# Substitutions in a minibinder against Caldiarchaeum subterraneum PCNA

The starting design was a 68-residue minibinder modelled with its first strand paired to a strand of the target and two helices resting on the neighbouring surface. The target was the proliferating cell nuclear antigen (PCNA) N-terminal domain-containing protein of Caldiarchaeum subterraneum.

Target sequence: MNGFEPVIADVRLSTETLLSTLRMFERDFDYVMFSFKDGVLSISSKLEYEEKSLERSLKVSGRGKVDKQYFGLHYLLKYLKSIDRMGIKGIRLLFSEGPQEFSKDPQKNSPRPIIIEGRIRDMEITLYQAPRIE

Starting design: SLVARVVERIDELIDGKLIIKLGANSIIVTVYMSKDPEKRKEVERLTYKLLYNIGEGDIPNVTIEFRS

Folding the sequences together gives this model.
């Protein structure tokens, strides 16, 4: 009976692993696509001309499943660098399917955000990033 | 090291948790600590210092709420 929770995948990994992996995309790509299945987080991107692509697979702890969710790379890297500088060594990635029923007020309909949670001492930080609509 | 020192100092001053929610248009900070006005003012100062380092000088509107 899970129909009331927005979270469809809950993935745990080190801050350094995610940051170092995403940095491989930074030079040539402005977005990444996440997929998670059976303990494997897949991170990929490609240029619109389809001559260049990159994919990395990470073995991670997690629950649930997500297919092909897209996020802009610039702000994701910006805040991950900051989370790393705070000394937060482990993070959770929470993927959602979005609201089951959209509000009639279009300003209240968020696309399927990724949520990045981290903790250090008695501090908790939650990054909330909207996906790209591609 | 500056960010780490700020985090350590905040941790010394609060009694409970400090929760930061970073969104596209707003940052909401909830601080659980005693009603000591001098300590709360210092935590507020340190929280802004932390947030400016996180956002590299460019952050959205910030709301800081204290609870005891």
């Amino acid at each position: 009976m899970n129909g009331f929770e927005p979270v469809i995948a809950d993935v745990r990994l080190s801050t350094e692993t995610l940051l170092s992996t995403l940095r491989m995309f930074e030079r040539d790509f402005d977005y990444v696509m996440f997929s998670f299945k059976d303990g494997v987080l897949s991170i990929s991107s490609k240029l619109e001309y389809e001559e260049k692509s990159l994919e990395r697979s990470l073995k991670v702890s997690g629950r649930g499943k997500v297919d092909k969710q897209y996020f802009g790379l610039h702000y994701l890297l910006k805040y991950l660098k900051s989370i790393d500088r705070m000394g937060i060594k482990g993070i959770r990635l929470l993927f959602s399917e979005g609201p089951q029923e959209f509000s009639k007020d279009p300003q209240k309909n968020s696309p399927r955000p990724i949520i990045i949670e981290g903790r250090i001492r008695d501090m908790e930080i939650t990054l909330y990033q909207a996906p790209r609509i591609e | 090291s500056l960010v780490a020192r700020v985090v350590e100092r905040i941790d010394e001053l609060i009694d409970g948790k400090l929760i930061i929610k970073l969104g596209a248009n707003s940052i909401i900070v909830t601080v659980y600590m005693s009603k000591d006005p001098e300590k709360r003012k210092e935590v507020e100062r340190l929280t802004y210092k932390l947030l400016y380092n996180i956002g590299e000088g460019d952050i959205p509107n910030v709301t800081i709420e204290f609870r005891s």

Binder residues Leu18, Ile20 and Leu22 formed backbone hydrogen bonds along the target from Asp122 to Tyr128 and packed against Met123, Ile125 and Leu127. The binder's first helix reached from target Arg85 and Met86 to the segment around Arg121, while its second helix and the following loop met the helical surface between target Lys78 and Met86.

All structures and outcomes described here were computed by prediction, and none was measured in an assay. Each step made a substitution in the best design so far, called the template.

## Step 1: I54A

With I54A, predicted binding suffered. Ile54, in the binder's second helix, had rested against target Tyr79, Ser82 and Met86, with a hydrogen bond from its backbone to Ser82. The alanine variant could not be placed reliably, perhaps because a methyl group covered too little of this largely nonpolar patch. Ile54 was retained.

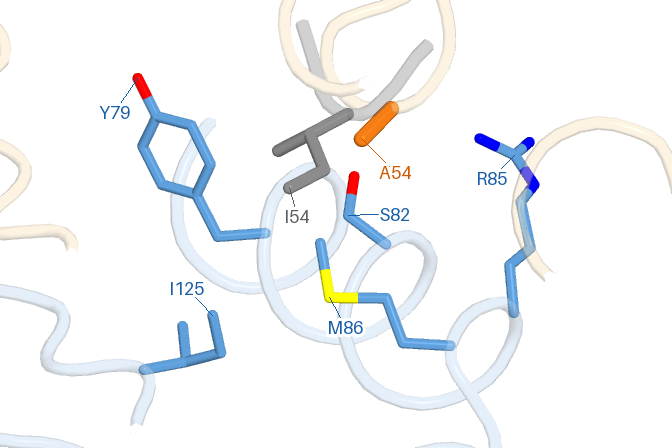
I54A is shown near target Tyr79, Ser82 and Met86, with the old side chain in gray, the new one in orange and target residues in blue. Dashes in these pictures mark polar contacts in a single prediction; the description keeps to bonds found in a majority of the models.

## Step 2: L18G

The L18G variant's predicted affinity for the target decreased sharply. In the binder's first strand, Leu18 had made backbone hydrogen bonds to target Asp122 and Glu124 and leaned on Met123. No dependable bound arrangement emerged with glycine, which probably both removed packing and made the strand too flexible. The template was unchanged.

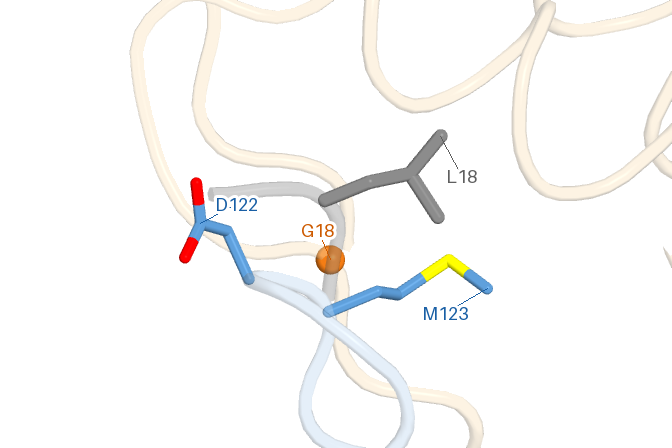
L18G is shown beside target Asp122 and Met123.

## Step 3: I54V

Modelling I54V suggested poorer binding to the target. Valine still touched target Ser82 and Met86, but the Tyr79 contact and the hydrogen bond to Ser82 disappeared, and binder Leu22 came away from target Ile125. Valine is branched like isoleucine but one carbon smaller, so reach appeared to matter here. The substitution was not kept.

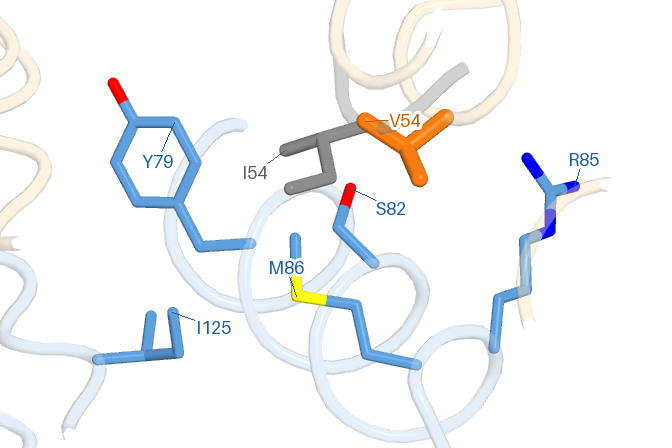
I54V is shown with target Tyr79, Ser82, Met86 and Ile125.

## Step 4: I19P

In the case of I19P, computed binding suffered badly. Binder Ile19 had only grazed target Glu124, yet the proline variant had no well-defined position on the target. Proline lacks an amide hydrogen and constrains the backbone, so it likely distorted the strand between two residues that paired with the target. Ile19 stayed.

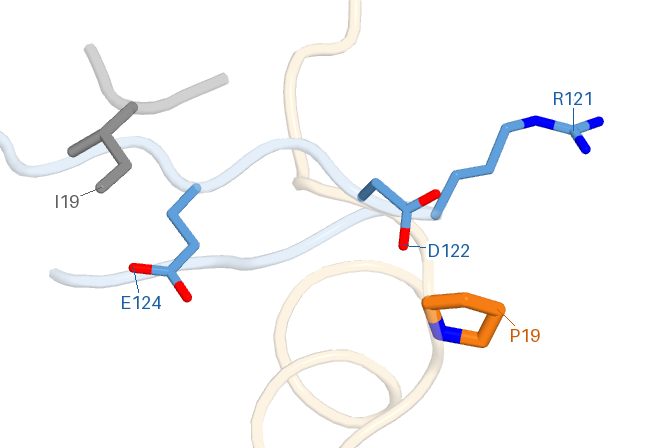
The I19P variant is laid onto the template's pose, near target Arg121, Asp122 and Glu124.

## Step 5: K17Y

The K17Y variant's modelled affinity was essentially maintained. Lys17, on the binder's first strand, had formed a salt bridge with target Glu124 while lying near the similarly charged Arg119. Tyrosine gave up both interactions and lay against target Asp122. The lost attraction may have been balanced by relieved repulsion and new packing. The template kept Lys17.

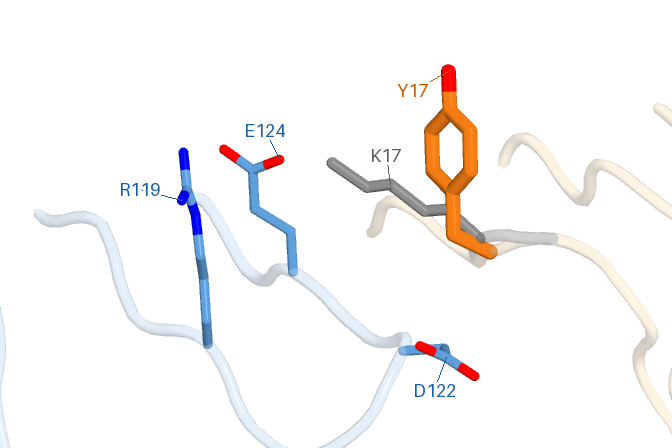
K17Y is shown with target Arg119, Asp122 and Glu124.

## Step 6: E56L

Predictions for E56L suggested much better binding to the target. Glu56, in the loop after the binder's second helix, had formed a salt bridge with target Arg85, whereas leucine settled against Lys78 and Ser82. An exposed salt bridge often contributes little, and covering the aliphatic part of Lys78 may have been worth more.

The binder also shifted. Its Asp11 gained packing with target Asp122 and Met123, and its Ile14 with Met123, while its Val3 and Val7 left Met86 and Met123, respectively. The strand pairing slid by two residues, bringing binder Leu18 opposite target Glu124 and Thr126, so the benefit may not have been purely local. This variant became the template.

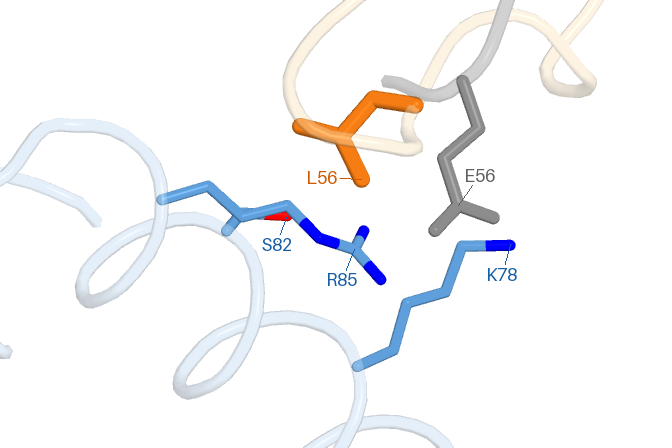
E56L is shown with target Lys78, Ser82 and Arg85.

## Step 7: L56H

With L56H, modelled binding suffered. Histidine kept the contact with target Lys78, touched Tyr79 and hydrogen-bonded to Ser82. Elsewhere, binder Lys17 regained its salt bridge with target Glu124, but binder Asp11 and Ile14 lost their recently acquired packing. As with glutamate, a polar interaction at this position seemed less useful than leucine's nonpolar surface. Leu56 was retained.

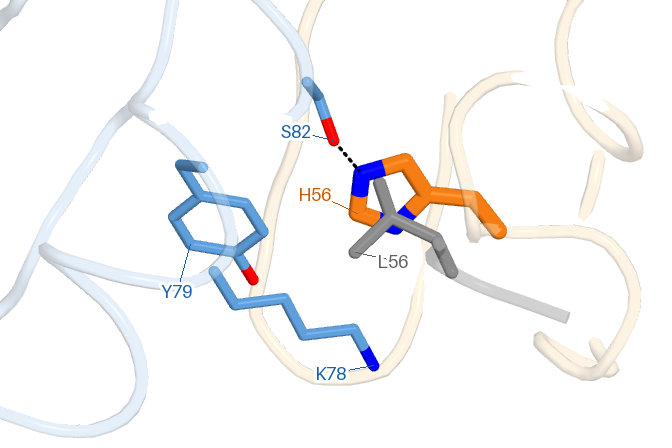
L56H is shown beside target Lys78, Tyr79 and Ser82.

## Step 8: G55E

The G55E variant's computed affinity decreased greatly. Gly55, in the binder's loop, had made only glancing contact with target Lys78 and Arg85. Glutamate lay along Arg85 and formed a salt bridge with it, but binder Ile54 lost its backbone hydrogen bond to that arginine, and binder Leu56 left target Lys78. The loop may have needed a backbone shape that glycine adopts most easily. The template was unchanged.

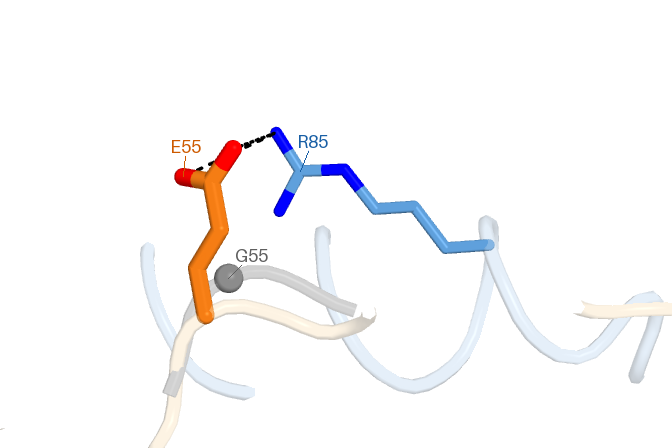
G55E is shown beside target Arg85.

## Step 9: L18R

Modelling L18R pointed to poorer binding. Binder Leu18 had paired with target Glu124 and Thr126 and packed against Ile125. With arginine the strand slid back, pairing this position with Asp122 and Glu124 and setting the side chain on Met123. Binder Ile20 gained packing, but Val7 lost its contact with target Ile120, and Glu8 its salt bridge with target Arg121. A long, charged side chain probably suited these nonpolar neighbours less well, and it was not kept.

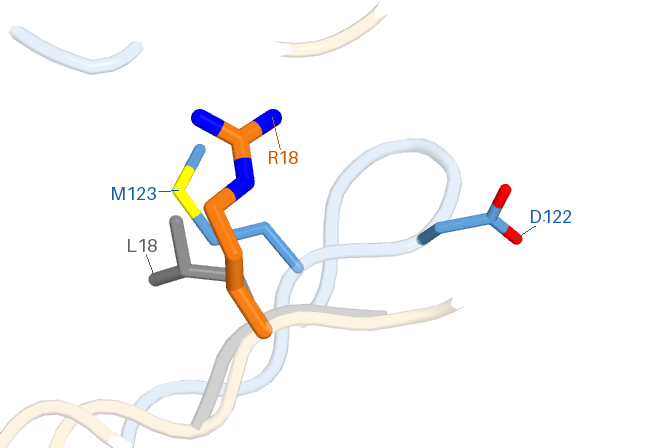
L18R is shown near target Asp122 and Met123, with the old binder laid onto the new pose.

## Step 10: G55W

As for G55W, predicted binding suffered severely. Despite its size, tryptophan only brushed target Tyr79, Ser82 and Leu127. The binder moved, and its Asp11 and Ile14 lost their packing against target Met123. That both an acidic and an aromatic replacement fared so poorly supported a conformational role for Gly55, which was retained.

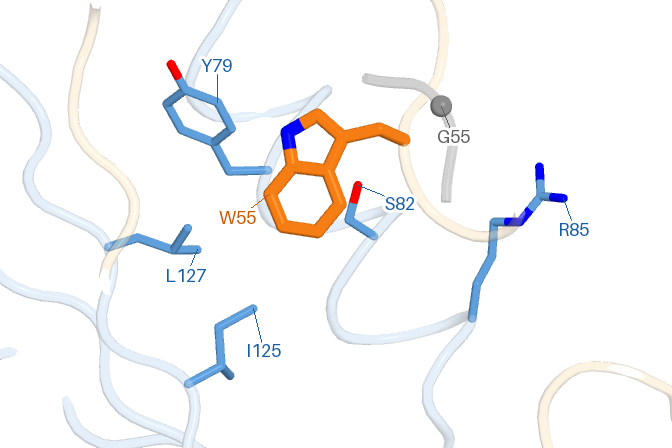
G55W is shown with target Tyr79, Ser82, Arg85 and Leu127.

## Step 11: I54Y

The I54Y variant's expected affinity fell steeply. In this template, binder Ile54 packed against target Ser82, Arg85 and Met86, and its backbone hydrogen-bonded to the first two. The tyrosine variant yielded no trustworthy complex. Since smaller residues had also scored poorly, the site appeared to require a close fit that a bulky ring could not provide. Ile54 stayed.

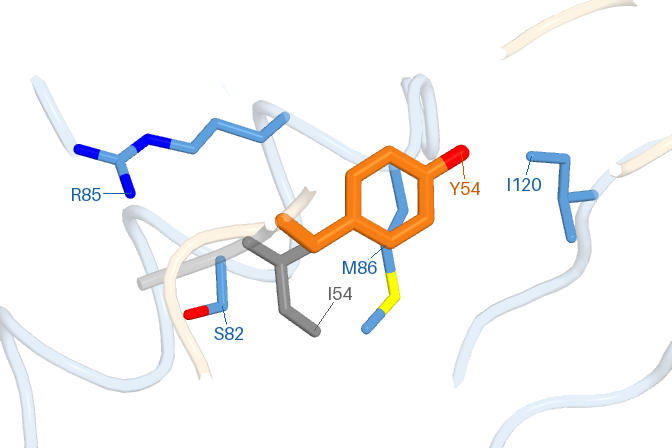
I54Y is shown with target Ser82, Arg85, Met86 and Ile120.

## Step 12: I20S

Predictions for I20S suggested much poorer binding. Ile20, in the middle of the binder's pairing strand, had made backbone hydrogen bonds to target Thr126 and Tyr128. Serine held no consistent contact, and the binder adopted a different pose. Serine can form the same backbone bonds in principle, so the branched, nonpolar side chain probably served to keep the strand in shape. The substitution was not kept.

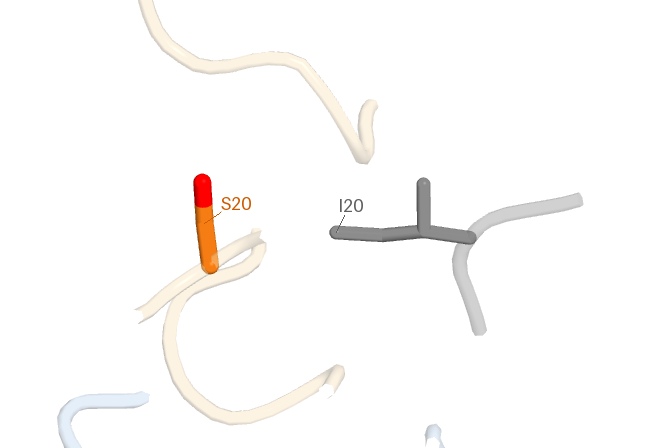
I20S is shown with the old binder laid onto the new pose and no target residue close enough to be drawn.

## Step 13: L18V

With L18V, predicted binding improved. Valine exchanged leucine's pairing with target Glu124 and Thr126 for pairing with Asp122 and Glu124, and packed against Met123 in place of Ile125. As the binder shifted, its Val7 moved from target Ile120 to Met123, its Asp11 and Ile14 left Met123, and Asp11 regained a hydrogen bond to the backbone of target Asp122.

Arginine had produced the same pairing with a worse outcome, so the strand's register alone did not explain the gain. Valine's compact nonpolar shape and strong preference for strands offered a likelier reason. The variant, E56L/L18V, became the template.

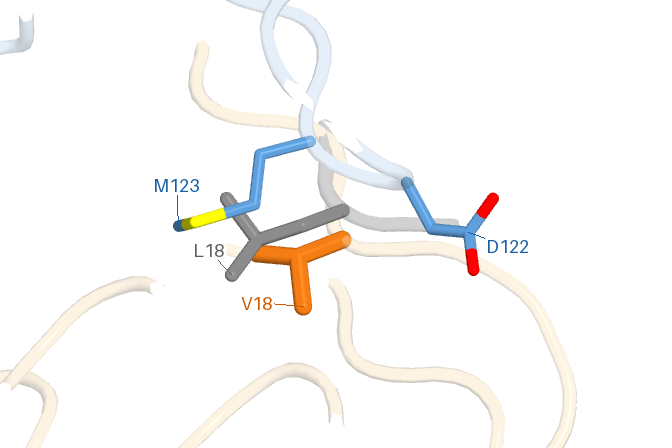
L18V is shown near target Asp122 and Met123, with the old binder laid onto the new pose.

## Step 14: D11E

The D11E variant's modelled affinity decreased sharply. Asp11, in the binder's first helix, had rested on target Arg121 and hydrogen-bonded to the backbone of Asp122, despite that residue's like charge. With glutamate, the binder's placement became uncertain. Because the charge was unchanged, the extra methylene may have carried the carboxylate beyond its hydrogen-bonding position. Asp11 was retained.

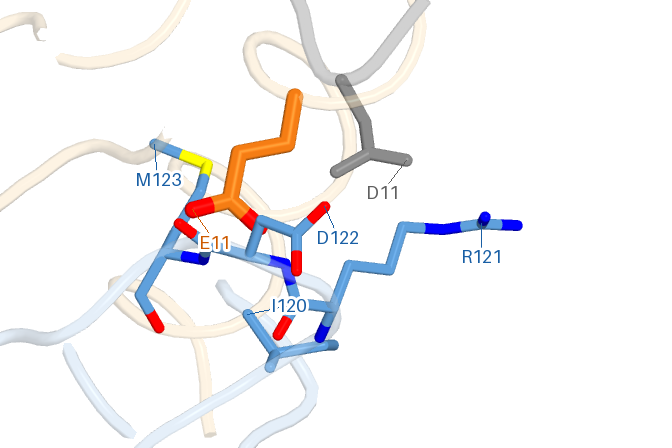
The D11E variant is laid onto the template's pose, near target Arg121, Asp122 and Met123.

## Step 15: V7E

Modelling V7E indicated far poorer binding. Val7, one helical turn from Asp11 in the binder, had lain against target Met123, and no convincing bound structure was obtained once it became glutamate. Placing a carboxylate against methionine would strip it of water without supplying a charged partner, which plausibly explained the loss. The template was unchanged.

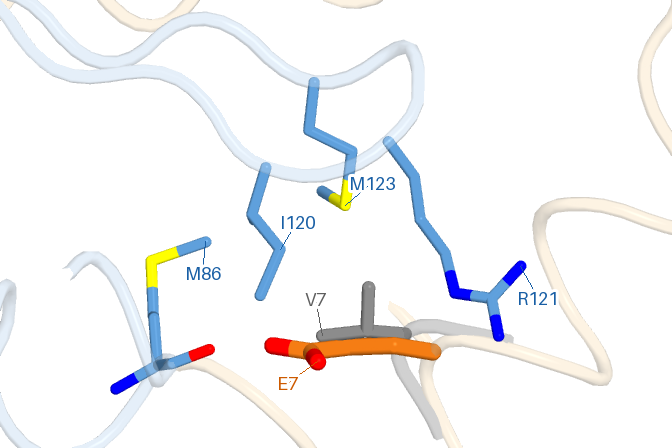
The V7E variant is laid onto the template's pose, near target Met86, Ile120, Arg121 and Met123.

## Step 16: V3L

In the case of V3L, computed binding suffered greatly. Val3, near the start of the binder's first helix, had scarcely reached target Arg85 and Met86. Leucine packed against Arg85, while binder Ile10 and Ala24 gained contacts with target Met123 and Tyr75, respectively. These added contacts did not account for the decline. Val3 stayed.

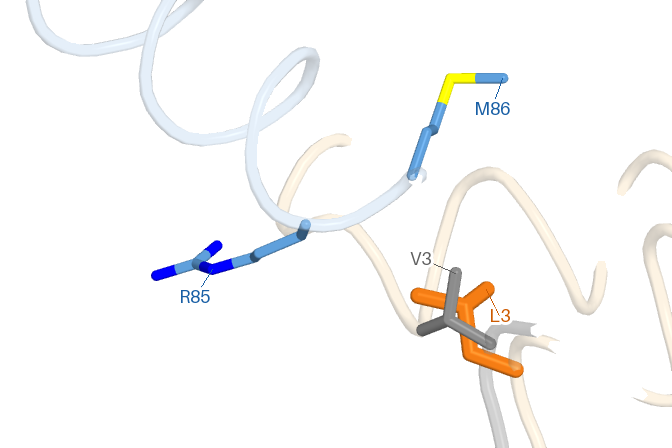
V3L is shown beside target Arg85 and Met86.

## Step 17: I54M

The I54M variant's predicted affinity dropped substantially. Methionine preserved the contacts with target Ser82 and Met86 but lost both the packing and the backbone hydrogen bond with Arg85. Binder Asp11 also lost its hydrogen bond to target Asp122. A flexible, unbranched chain seemed unable to reproduce isoleucine's fit, even at a similar size. The substitution was not kept.

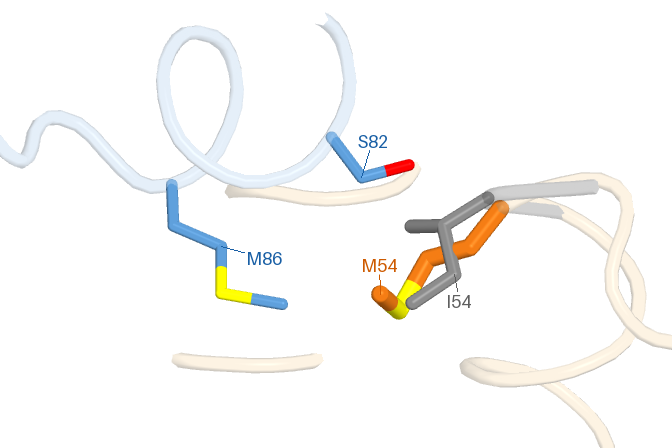
I54M is shown near target Ser82 and Met86, with the old binder laid onto the new pose.

## Step 18: L22V

Predictions for L22V suggested better binding to the target. Like leucine, valine at this position in the binder's strand touched target Tyr79, Ile125 and Leu127 and paired with Thr126 and Tyr128. Binder Gly55 lost a backbone hydrogen bond to target Lys78, and binder Leu56 a contact with Tyr79. The contacts thus left the improvement unexplained, although valine may have steadied the strand. This variant became the template.

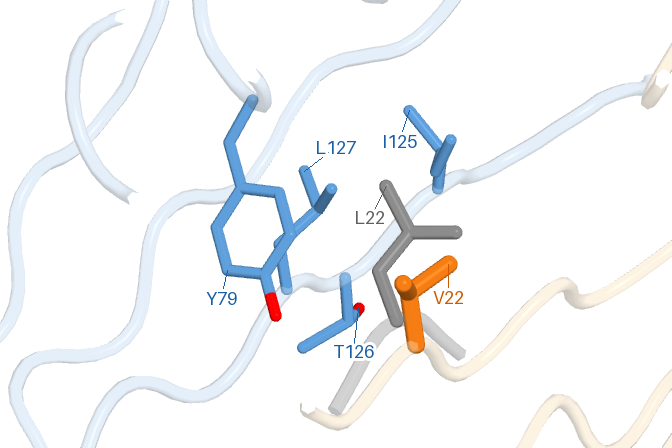
L22V is shown with target Tyr79, Ile125, Thr126 and Leu127.

## E56L/L18V/L22V

The best design overall carried E56L/L18V/L22V. It was predicted to bind far better than the starting design, and its interface was modelled with confidence.

Final design: SLVARVVERIDELIDGKVIIKVGANSIIVTVYMSKDPEKRKEVERLTYKLLYNIGLGDIPNVTIEFRS

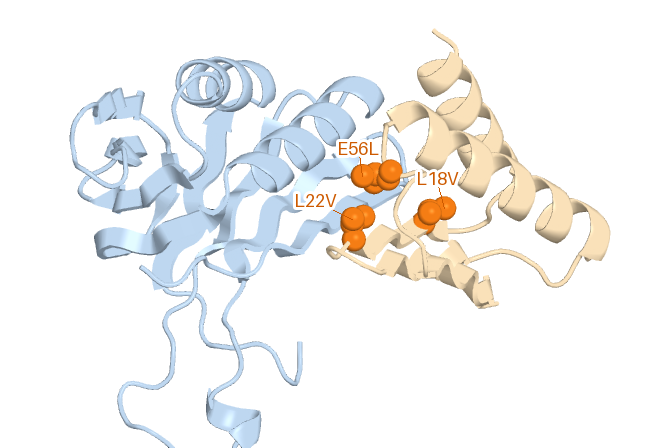
The whole final complex is shown with the target in pale blue, the binder in pale orange and the side chains that differ from the start as orange spheres.

The predictions favored a regular binder strand paired with the target from Asp122 to Tyr128. Branched nonpolar residues served it best: Val18 against target Met123, Ile20 against Ile125, and Val22 against Tyr79, Ile125 and Leu127. Glycine or arginine at position 18, proline at 19 and serine at 20 were disfavored, whereas position 17 tolerated tyrosine in place of its salt-bridging lysine.

Against the target's helical surface, the predictions favored isoleucine at binder position 54, fitted to Ser82, Arg85 and Met86, over smaller, aromatic or unbranched alternatives. The adjoining loop did best with glycine at 55 and nonpolar leucine at 56, and glutamate was inferior at both despite forming a salt bridge with target Arg85.

In the binder's first helix, the predictions favored a small valine at position 3, a nonpolar valine at 7 against target Met123, and a short aspartate at 11 bonded to the backbone of target Asp122. The changes to avoid there were a negative charge at position 7 and longer side chains at 3 and 11, where even one added carbon greatly weakened predicted binding.